# Editing a nanobody against ribosomal protein bS6

A methionine lies on the exposed β-sheet of bS6, a small ribosomal subunit protein from Campylobacterota, and all three binding loops (CDRs) of the starting nanobody reach it. Around it are other hydrophobic side chains, tyrosines and charged residues, with a helix to one side.

Target sequence: MRKYETMFIVKSTIQPEDIEKQINQVKENITSNGGTIEATDDMGSRQLAYEINKEKRGYYYVIYFEAPTSSILELERLNNINENILRTIFIKYESNKEIGHWQTMADATKKKKTQKEESTTDETTTDKTAVENSNDTTAKPTTDEPVDKSAQEPKSE

Starting nanobody: QVQLQESGGGLVQAGGSLRLSCAASGSTSHILIEGWYRQAPGKQRELVAAIDVFDGPRYANSVKGRFTISRDNAANTVYLQMNSLKPEDTAVYYCNVKQLRSGGPDVDYWGQGTQVTVSS

Co-folded model of the target and the binder:
Amino acid sequence: MRKYETMFIVKSTIQPEDIEKQINQVKENITSNGGTIEATDDMGSRQLAYEINKEKRGYYYVIYFEAPTSSILELERLNNINENILRTIFIKYESNKEIGHWQTMADATKKKKTQKEESTTDETTTDKTAVENSNDTTAKPTTDEPVDKSAQEPKSE
Amino acid sequence: QVQLQESGGGLVQAGGSLRLSCAASGSTSHILIEGWYRQAPGKQRELVAAIDVFDGPRYANSVKGRFTISRDNAANTVYLQMNSLKPEDTAVYYCNVKQLRSGGPDVDYWGQGTQVTVSS
């Protein structure tokens, strides 16, 4: 058993329910091949750095998991034959320093989810939609805002 | 947050070589792209070379075969080896990192720039 991180990109032009099905299939492939999922991070739809098969956007998802090293080739194969998965990488964490970094990232991801769930429960405002609009430069649009006019995704707090 | 520290610029004669370094520190998880841009006086900033986490190195046509981008994961540092330098390579070179952020748009980080001057 080794510690892994995978990041993969799902085709974002399919229906949201189908995107979720693809993500769940990846999770099931991991567990069916002897893996255990530690944490997940739903990064959402965003612009690709390069167009892939005429797609300009993709849905990014990250999974921190443990699995037998022998399972990784099969997991790669399953993602590669899936036409709805545009890109996949797997990152192996082996040394004690690397495992420490892996655990820190996985714990931080779980902590974010826990804080988000508590905030939602405490507020009772059913329609909160909060998105932190990070500036594309220095984390604040301090000076000029030649704003790109792109609609911002929902704010998070 | 990601902090970028550039080094390695300077003055060199045509045909010479330089190696630029960009050390990243801070919260460096989920970096999608890291690379180098340059801007000559009176021109727009242009991509020189980048490493995409999925697809690997990519180069501008004007530097292909002369420049090599690489990464030292242990040092969290990206290098640009610039060989066979020409006067038209004279520019300020900027390190750039694009980081994927949960719950928000991707964030671009830029270094302060390092001057490369190639004399004829």

Residues are numbered sequentially along each chain, without an antibody numbering scheme. Nothing here is measured in a lab: every structure is computed, and each effect is judged from the predicted interface. Each mutant is made from the working design, the best nanobody so far, and compared with it.

## Phe54 to Val

The first edit changes Phe54 to Val in the nanobody's CDR2. The phenylalanine ring rests against the target's sheet, among Met7, Ile9, Tyr60, Arg87, Thr88 and Ile89.

The mutant comes out far behind in the prediction and is dropped. It has no reliably modelled binding position, so its contacts cannot be read. Valine is hydrophobic but probably too short to cover the patch under the ring.

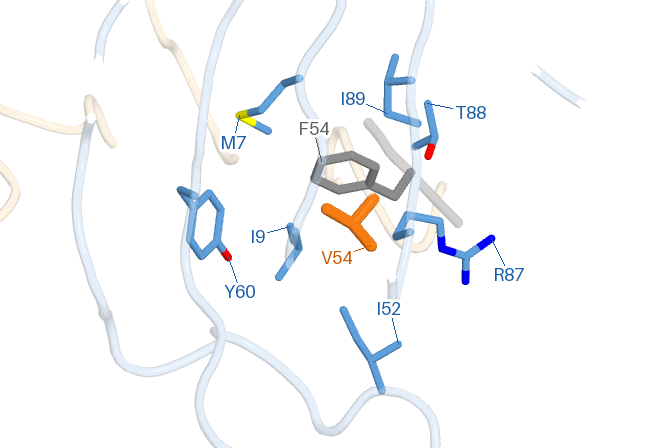
Phe54 to Val, with the old side chain in gray, the new one in orange and target residues including Met7, Ile9 and Tyr60 in blue. Dashes in these pictures mark polar contacts in a single prediction; only those that persist from model to model count as bonds in the text.

## Phe54 to Ile

This mutant changes Phe54 to Ile, replacing the same ring on the target's Met7, Ile9 and Tyr60 with a branched side chain one carbon larger than valine.

The calculation strongly disfavors it, and Phe54 stays. Again the nanobody cannot be placed with confidence. Greasiness alone seems insufficient here, and the patch may need the reach and flat face of a ring.

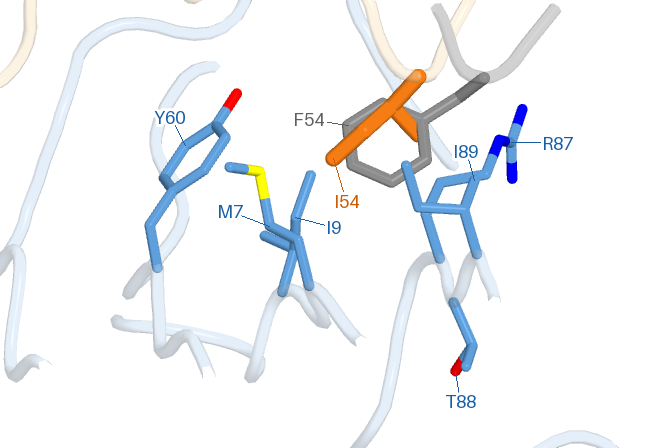
Phe54 to Ile beside the target's Met7, Ile9, Tyr60, Arg87, Thr88 and Ile89.

## Leu100 to Pro

In CDR3, the edit is Leu100 to Pro. The leucine nestles among the target's Met7, Met43, Arg46 and Tyr60.

The edit is predicted to be severely damaging and is set aside. No dependable complex emerges. Proline shortens the side chain's reach and restricts the backbone, and either change could be responsible.

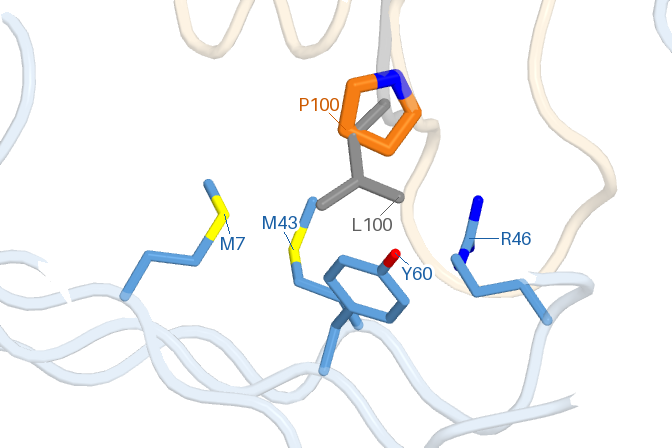
Leu100 to Pro, laid onto the earlier design's pose, with the target's Met7, Met43, Arg46 and Tyr60.

## Val53 to Tyr

Back in CDR2, the next mutant changes Val53 to Tyr. The valine only grazes the target's Ile89.

This mutant is predicted to bind worse, so valine stays. The tyrosine hydrogen-bonds to the target's Glu5 and lies against Met7, Ile89 and Ile91, but the nanobody shifts and its Asp52 loses contact with the target's Tyr50. Accommodating the larger ring may cost more than its new contacts return.

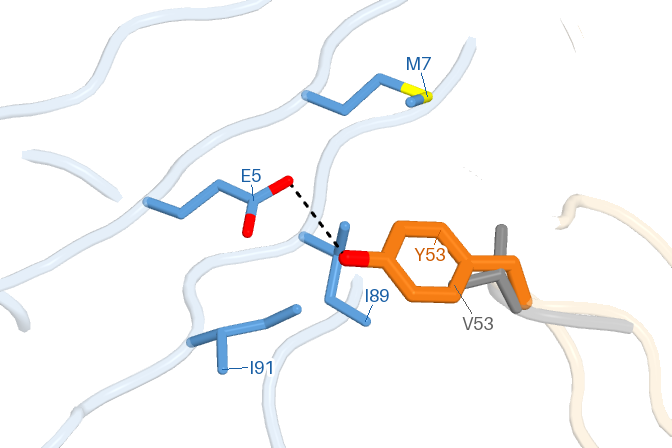
Val53 to Tyr, with the old binder laid onto the new pose, near the target's Glu5, Met7, Ile89 and Ile91.

## Arg101 to Ser

The edit Arg101 to Ser concerns a CDR3 residue that hydrogen-bonds to the target's Arg46 through its backbone.

It is predicted to be tolerated, with no real gain, and is not kept. Serine makes the same backbone bond, which likely explains why the long side chain is dispensable. As the pose shifts, the nanobody's Asn73 and Ala74 meet the target's helix, while its Leu32 and Asp52 leave the target's Tyr60 and Tyr50, respectively.

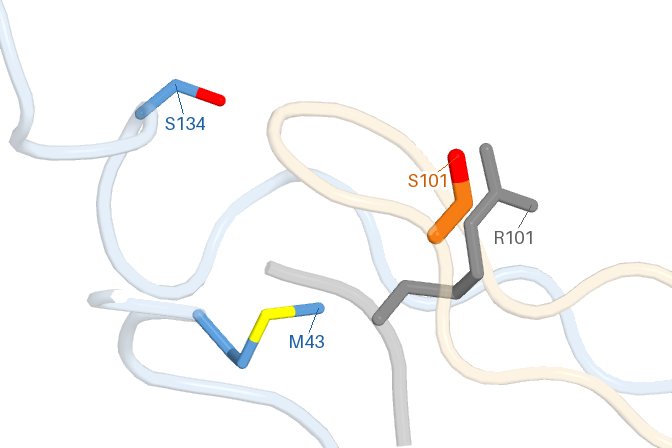
Arg101 to Ser, shown with the target's Met43 and Ser134.

## Gly103 to Asp

Further along CDR3 comes Gly103 to Asp. The glycine makes only glancing contact with the target's Arg46 and Glu153.

The prediction puts the mutant about level with the working design, which remains unchanged. The pose moves, and the aspartate finds no lasting partner, so its charge probably contributes little.

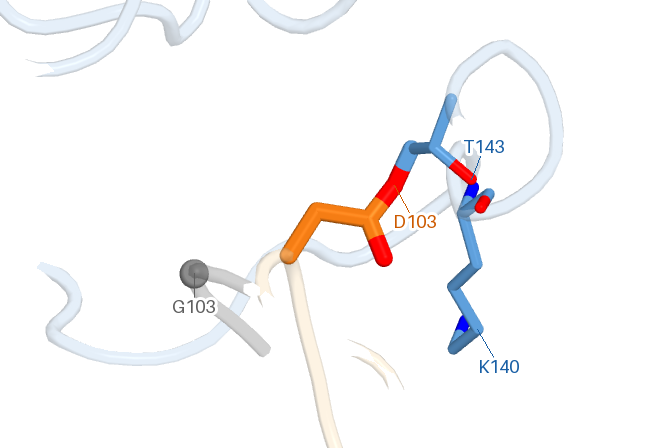
Gly103 to Asp, with the target's Lys140 and Thr143.

## Ser102 to Asn

This edit is Ser102 to Asn, also in CDR3. The serine hydrogen-bonds to the target's Asp41 and leans on Met43.

The mutant comes out ahead in the prediction and becomes the working design. Asparagine keeps both contacts and adds a hydrogen bond to the backbone of the target's Asp42. Its longer amide side chain plausibly suits the polar groups along this strand.

The pose also adjusts. The nanobody's His30 moves its hydrogen bond from the target's Tyr64 to Asp41, resting against Tyr64 and leaving Met7. Its Asn73 reaches the target's Glu98, and its Leu32 leaves Tyr60. The gain may therefore have several sources.

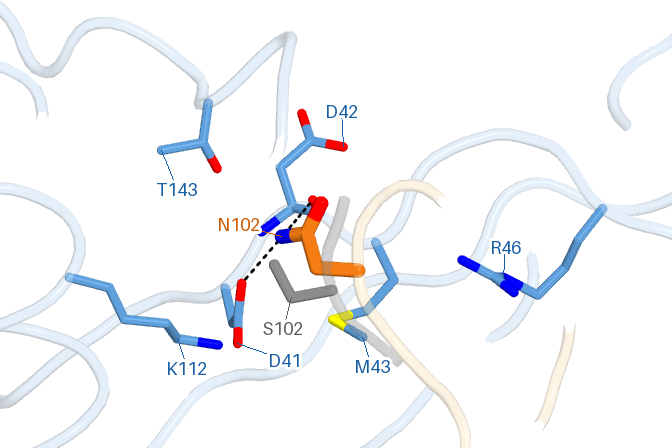
Ser102 to Asn near the target's Asp41, Asp42, Met43 and Arg46.

## Thr28 to Ile

In CDR1, the next mutant changes Thr28 to Ile. The threonine has no consistent contact with the target.

The edit is expected to enhance affinity and is carried forward alongside Asn102. Isoleucine itself only brushes the target's Met105. In the shifted pose, however, the nanobody's Ser27 and Asn76 hydrogen-bond to the target's His101, and Ser27 also touches Met105, while the nanobody's Gly104 loses its backbone bond to the target's Arg46. The benefit may be indirect, coming from a better seating against the helix.

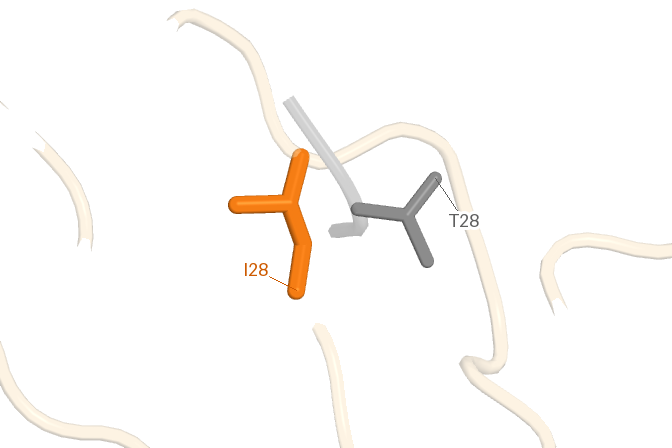
Thr28 to Ile, with no target residue close enough to be drawn.

## Asp106 to Thr

The edit Asp106 to Thr falls on a CDR3 residue that forms a salt bridge with the target's Arg46.

The calculation disfavors this mutant, and Asp106 is retained. Threonine hardly reaches the arginine, and the lost charge pairing is the likeliest cause. The nanobody also resettles: its Ser27 leaves the helix and its His30 loses the bond to the target's Asp41. Its His30, Leu32 and Gly104 recover earlier contacts, apparently without making up the difference.

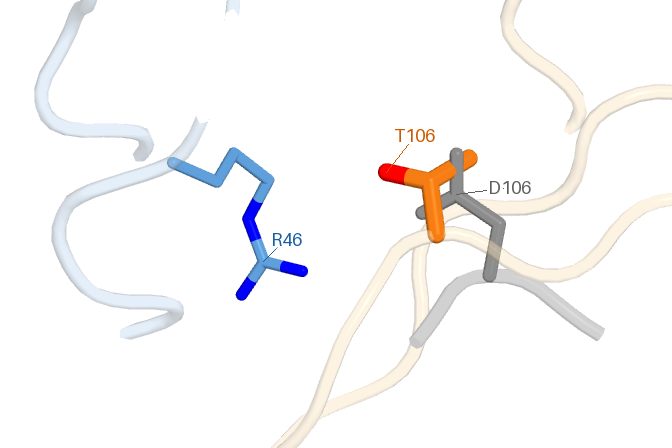
Asp106 to Thr beside the target's Arg46.

## Leu100 to Val

This mutant changes Leu100 to Val, trimming a carbon from the side chain that sits among the target's Met7, Met43, Arg46 and Tyr60.

It is predicted to bind much worse and is discarded. In a shifted pose, valine touches Met43 and Arg46 but no longer Met7 or Tyr60. Together with the proline result, this suggests that the position needs leucine's reach to span the hydrophobic surface.

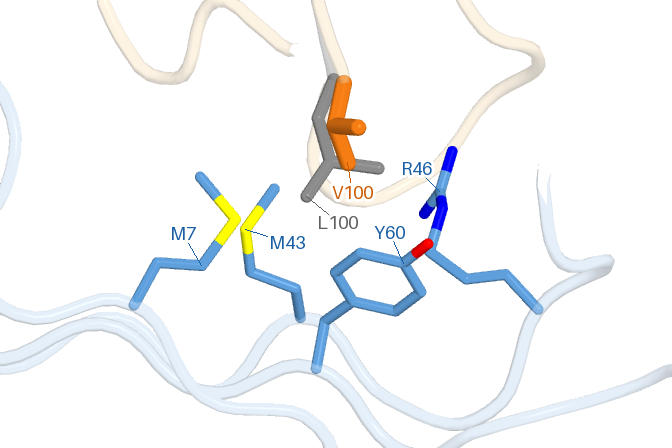
Leu100 to Val among the target's Met7, Met43, Arg46 and Tyr60.

## Asp55 to Glu and Asn102 to Lys

Two edits arrive together, Asp55 to Glu in CDR2 and Asn102 to Lys in CDR3. The aspartate hydrogen-bonds to the target's Tyr50 and forms a salt bridge with Arg87. The asparagine bonds to the target's Asp41 and the Asp42 backbone, and touches Met43.

The pair is predicted to be advantageous, and both edits join Ile28 in the working design. The pose shifts, and glutamate keeps the aspartate's interactions while also lying against Tyr50, perhaps thanks to its extra methylene. Lysine keeps only the Met43 contact, although its positive charge may suit the acidic residues nearby. Neither edit is tested alone, so neither can take the credit.

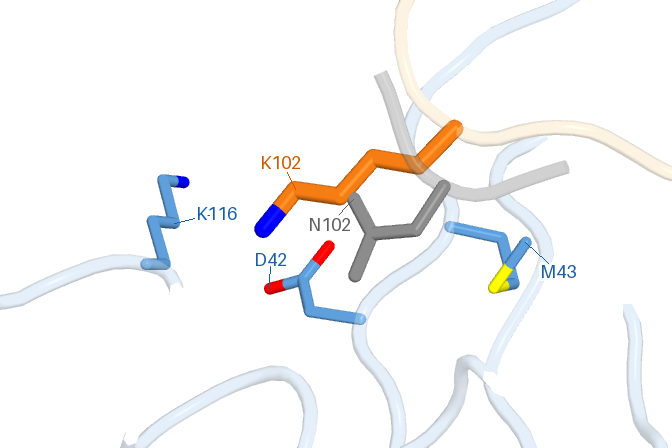
Asn102 to Lys, with the old binder laid onto the new pose, near the target's Asp42, Met43 and Lys116.

## Ser29 to Pro

In CDR1, the edit is Ser29 to Pro. The serine rests against Met105 on the target's helix.

Predicted binding is essentially unchanged, and serine stays. Proline holds the Met105 contact despite a shift in pose, suggesting that the hydroxyl is unnecessary and that the loop accepts a stiffer backbone here.

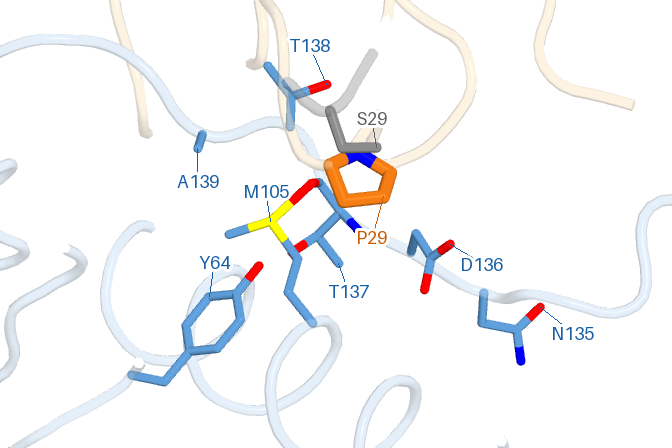
Ser29 to Pro, with target residues including Tyr64 and Met105.

## Asp108 to Asn

Near the end of CDR3, Asp108 to Asn removes the charge from a residue with no persistent target contact.

The calculation is indifferent to the edit, and it is not adopted. With the pose shifted, asparagine skims the target's Asp136, and the nanobody's Arg45 meets the target's Lys140. Both partners lie in a highly polar tail that is probably flexible, so these contacts may mean little.

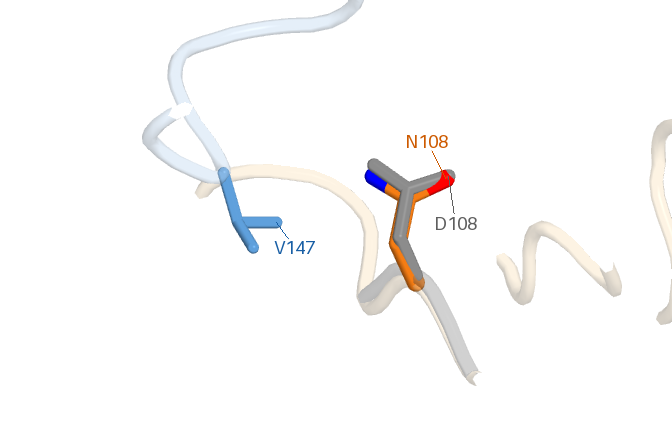
Asp108 to Asn, with the old binder laid onto the new pose, and the target's Val147.

## Gln99 to Arg

The edit Gln99 to Arg adds a positive charge in CDR3, where glutamine has no regular partner on the target.

The mutant comes out about even in the prediction, so glutamine remains. The pose moves, but arginine finds no partner either. This side chain seems to lie outside the interface, even though it neighbors the nanobody's Leu100.

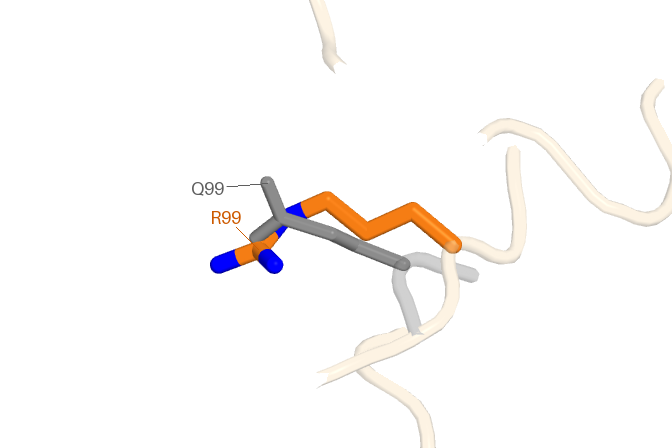
Gln99 to Arg, with no target residue near enough to appear.

## Lys102 to Met

This mutant changes Lys102 to Met, exchanging the CDR3 lysine that lies on the target's Met43 for an uncharged side chain of similar length.

The edit is expected to reduce affinity sharply, and lysine is kept. Methionine still touches Met43 and also meets the target's Lys116, but the nanobody adopts a different pose. The local contacts do not explain so large a drop. Serine, asparagine and lysine all carry polar groups, so polarity near the target's Asp41 and Asp42 may help hold the original arrangement.

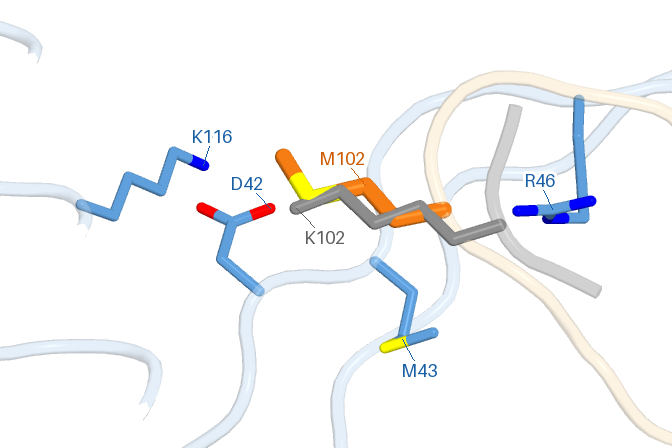
Lys102 to Met near the target's Asp42, Met43, Arg46 and Lys116.

## Asp52 to Glu and Phe54 to Leu

Both edits here are in CDR2: Asp52 to Glu and Phe54 to Leu. The aspartate is only in marginal contact with the target's Tyr50, while the phenylalanine covers Met7, Ile9, Tyr60, Arg87, Thr88 and Ile89.

The double mutant falls far behind in the prediction, and neither edit is kept. Glutamate settles against Tyr50, but leucine loses Met7 and Tyr60 while keeping the ring's other partners. The pose shifts, and the nanobody's Asn76 loses its hydrogen bond to the target's His101. Loss of the ring is a plausible cause, given the valine and isoleucine results, though the two edits are not separated.

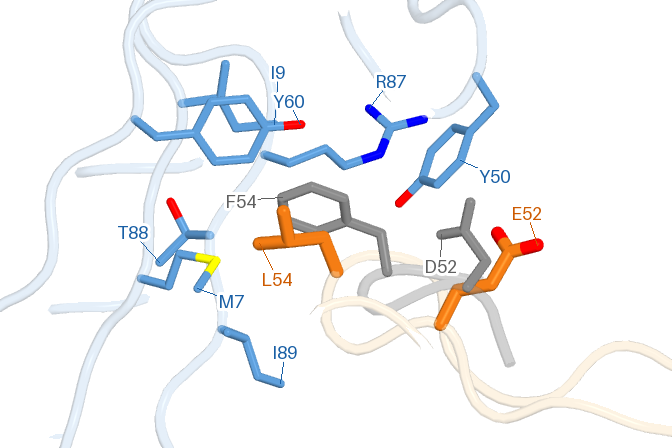
Phe54 to Leu and Asp52 to Glu, with target residues including Met7, Tyr50, Tyr60 and Arg87.

## The resulting design

The best design overall carries Thr28 to Ile, Asp55 to Glu and Ser102 to Lys, the last by way of asparagine. It is predicted to bind far better than the starting nanobody, and its interface is modelled with confidence.

Final nanobody: QVQLQESGGGLVQAGGSLRLSCAASGSISHILIEGWYRQAPGKQRELVAAIDVFEGPRYANSVKGRFTISRDNAANTVYLQMNSLKPEDTAVYYCNVKQLRKGGPDVDYWGQGTQVTVSS

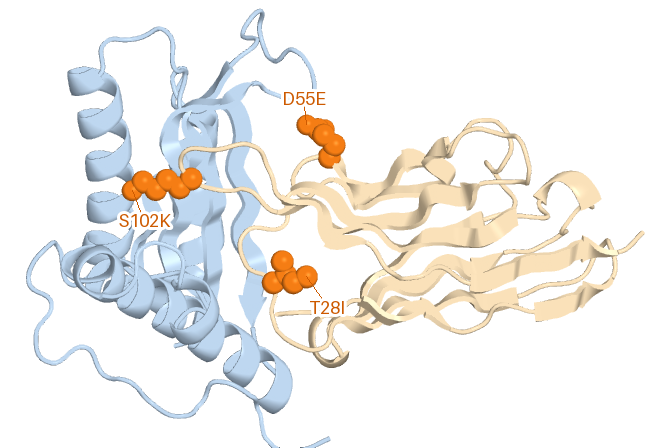
The final complex, with the target in pale blue, the binder in pale orange and side chains that differ from the start as orange spheres.

## What this target wants from a binder

The predictions favor a hydrophobic core in which the binder's Phe54 and Leu100 both reach the target's Met7 and Tyr60. That means an aromatic ring at 54 and a side chain with leucine's reach at 100. The binder's His30 and Leu32 also cover Met7, though neither is varied here.

Around that core, the predictions favor acidic side chains facing the target's arginines: Asp106 against Arg46, and Glu55 against Arg87 and Tyr50, the glutamate being tested only together with Lys102. Position 102 does best with a polar or positively charged side chain lying over the target's Met43. Isoleucine is favored at 28, possibly because it helps the binder's Ser27 and Asn76 bond to the target's His101. The single substitutions tried at binder positions 29, 99, 101, 103 and 108 make little predicted difference.

The predictions argue against smaller aliphatic residues at 54, valine or proline at 100, tyrosine at 53, methionine at 102 and giving up the negative charge at 106.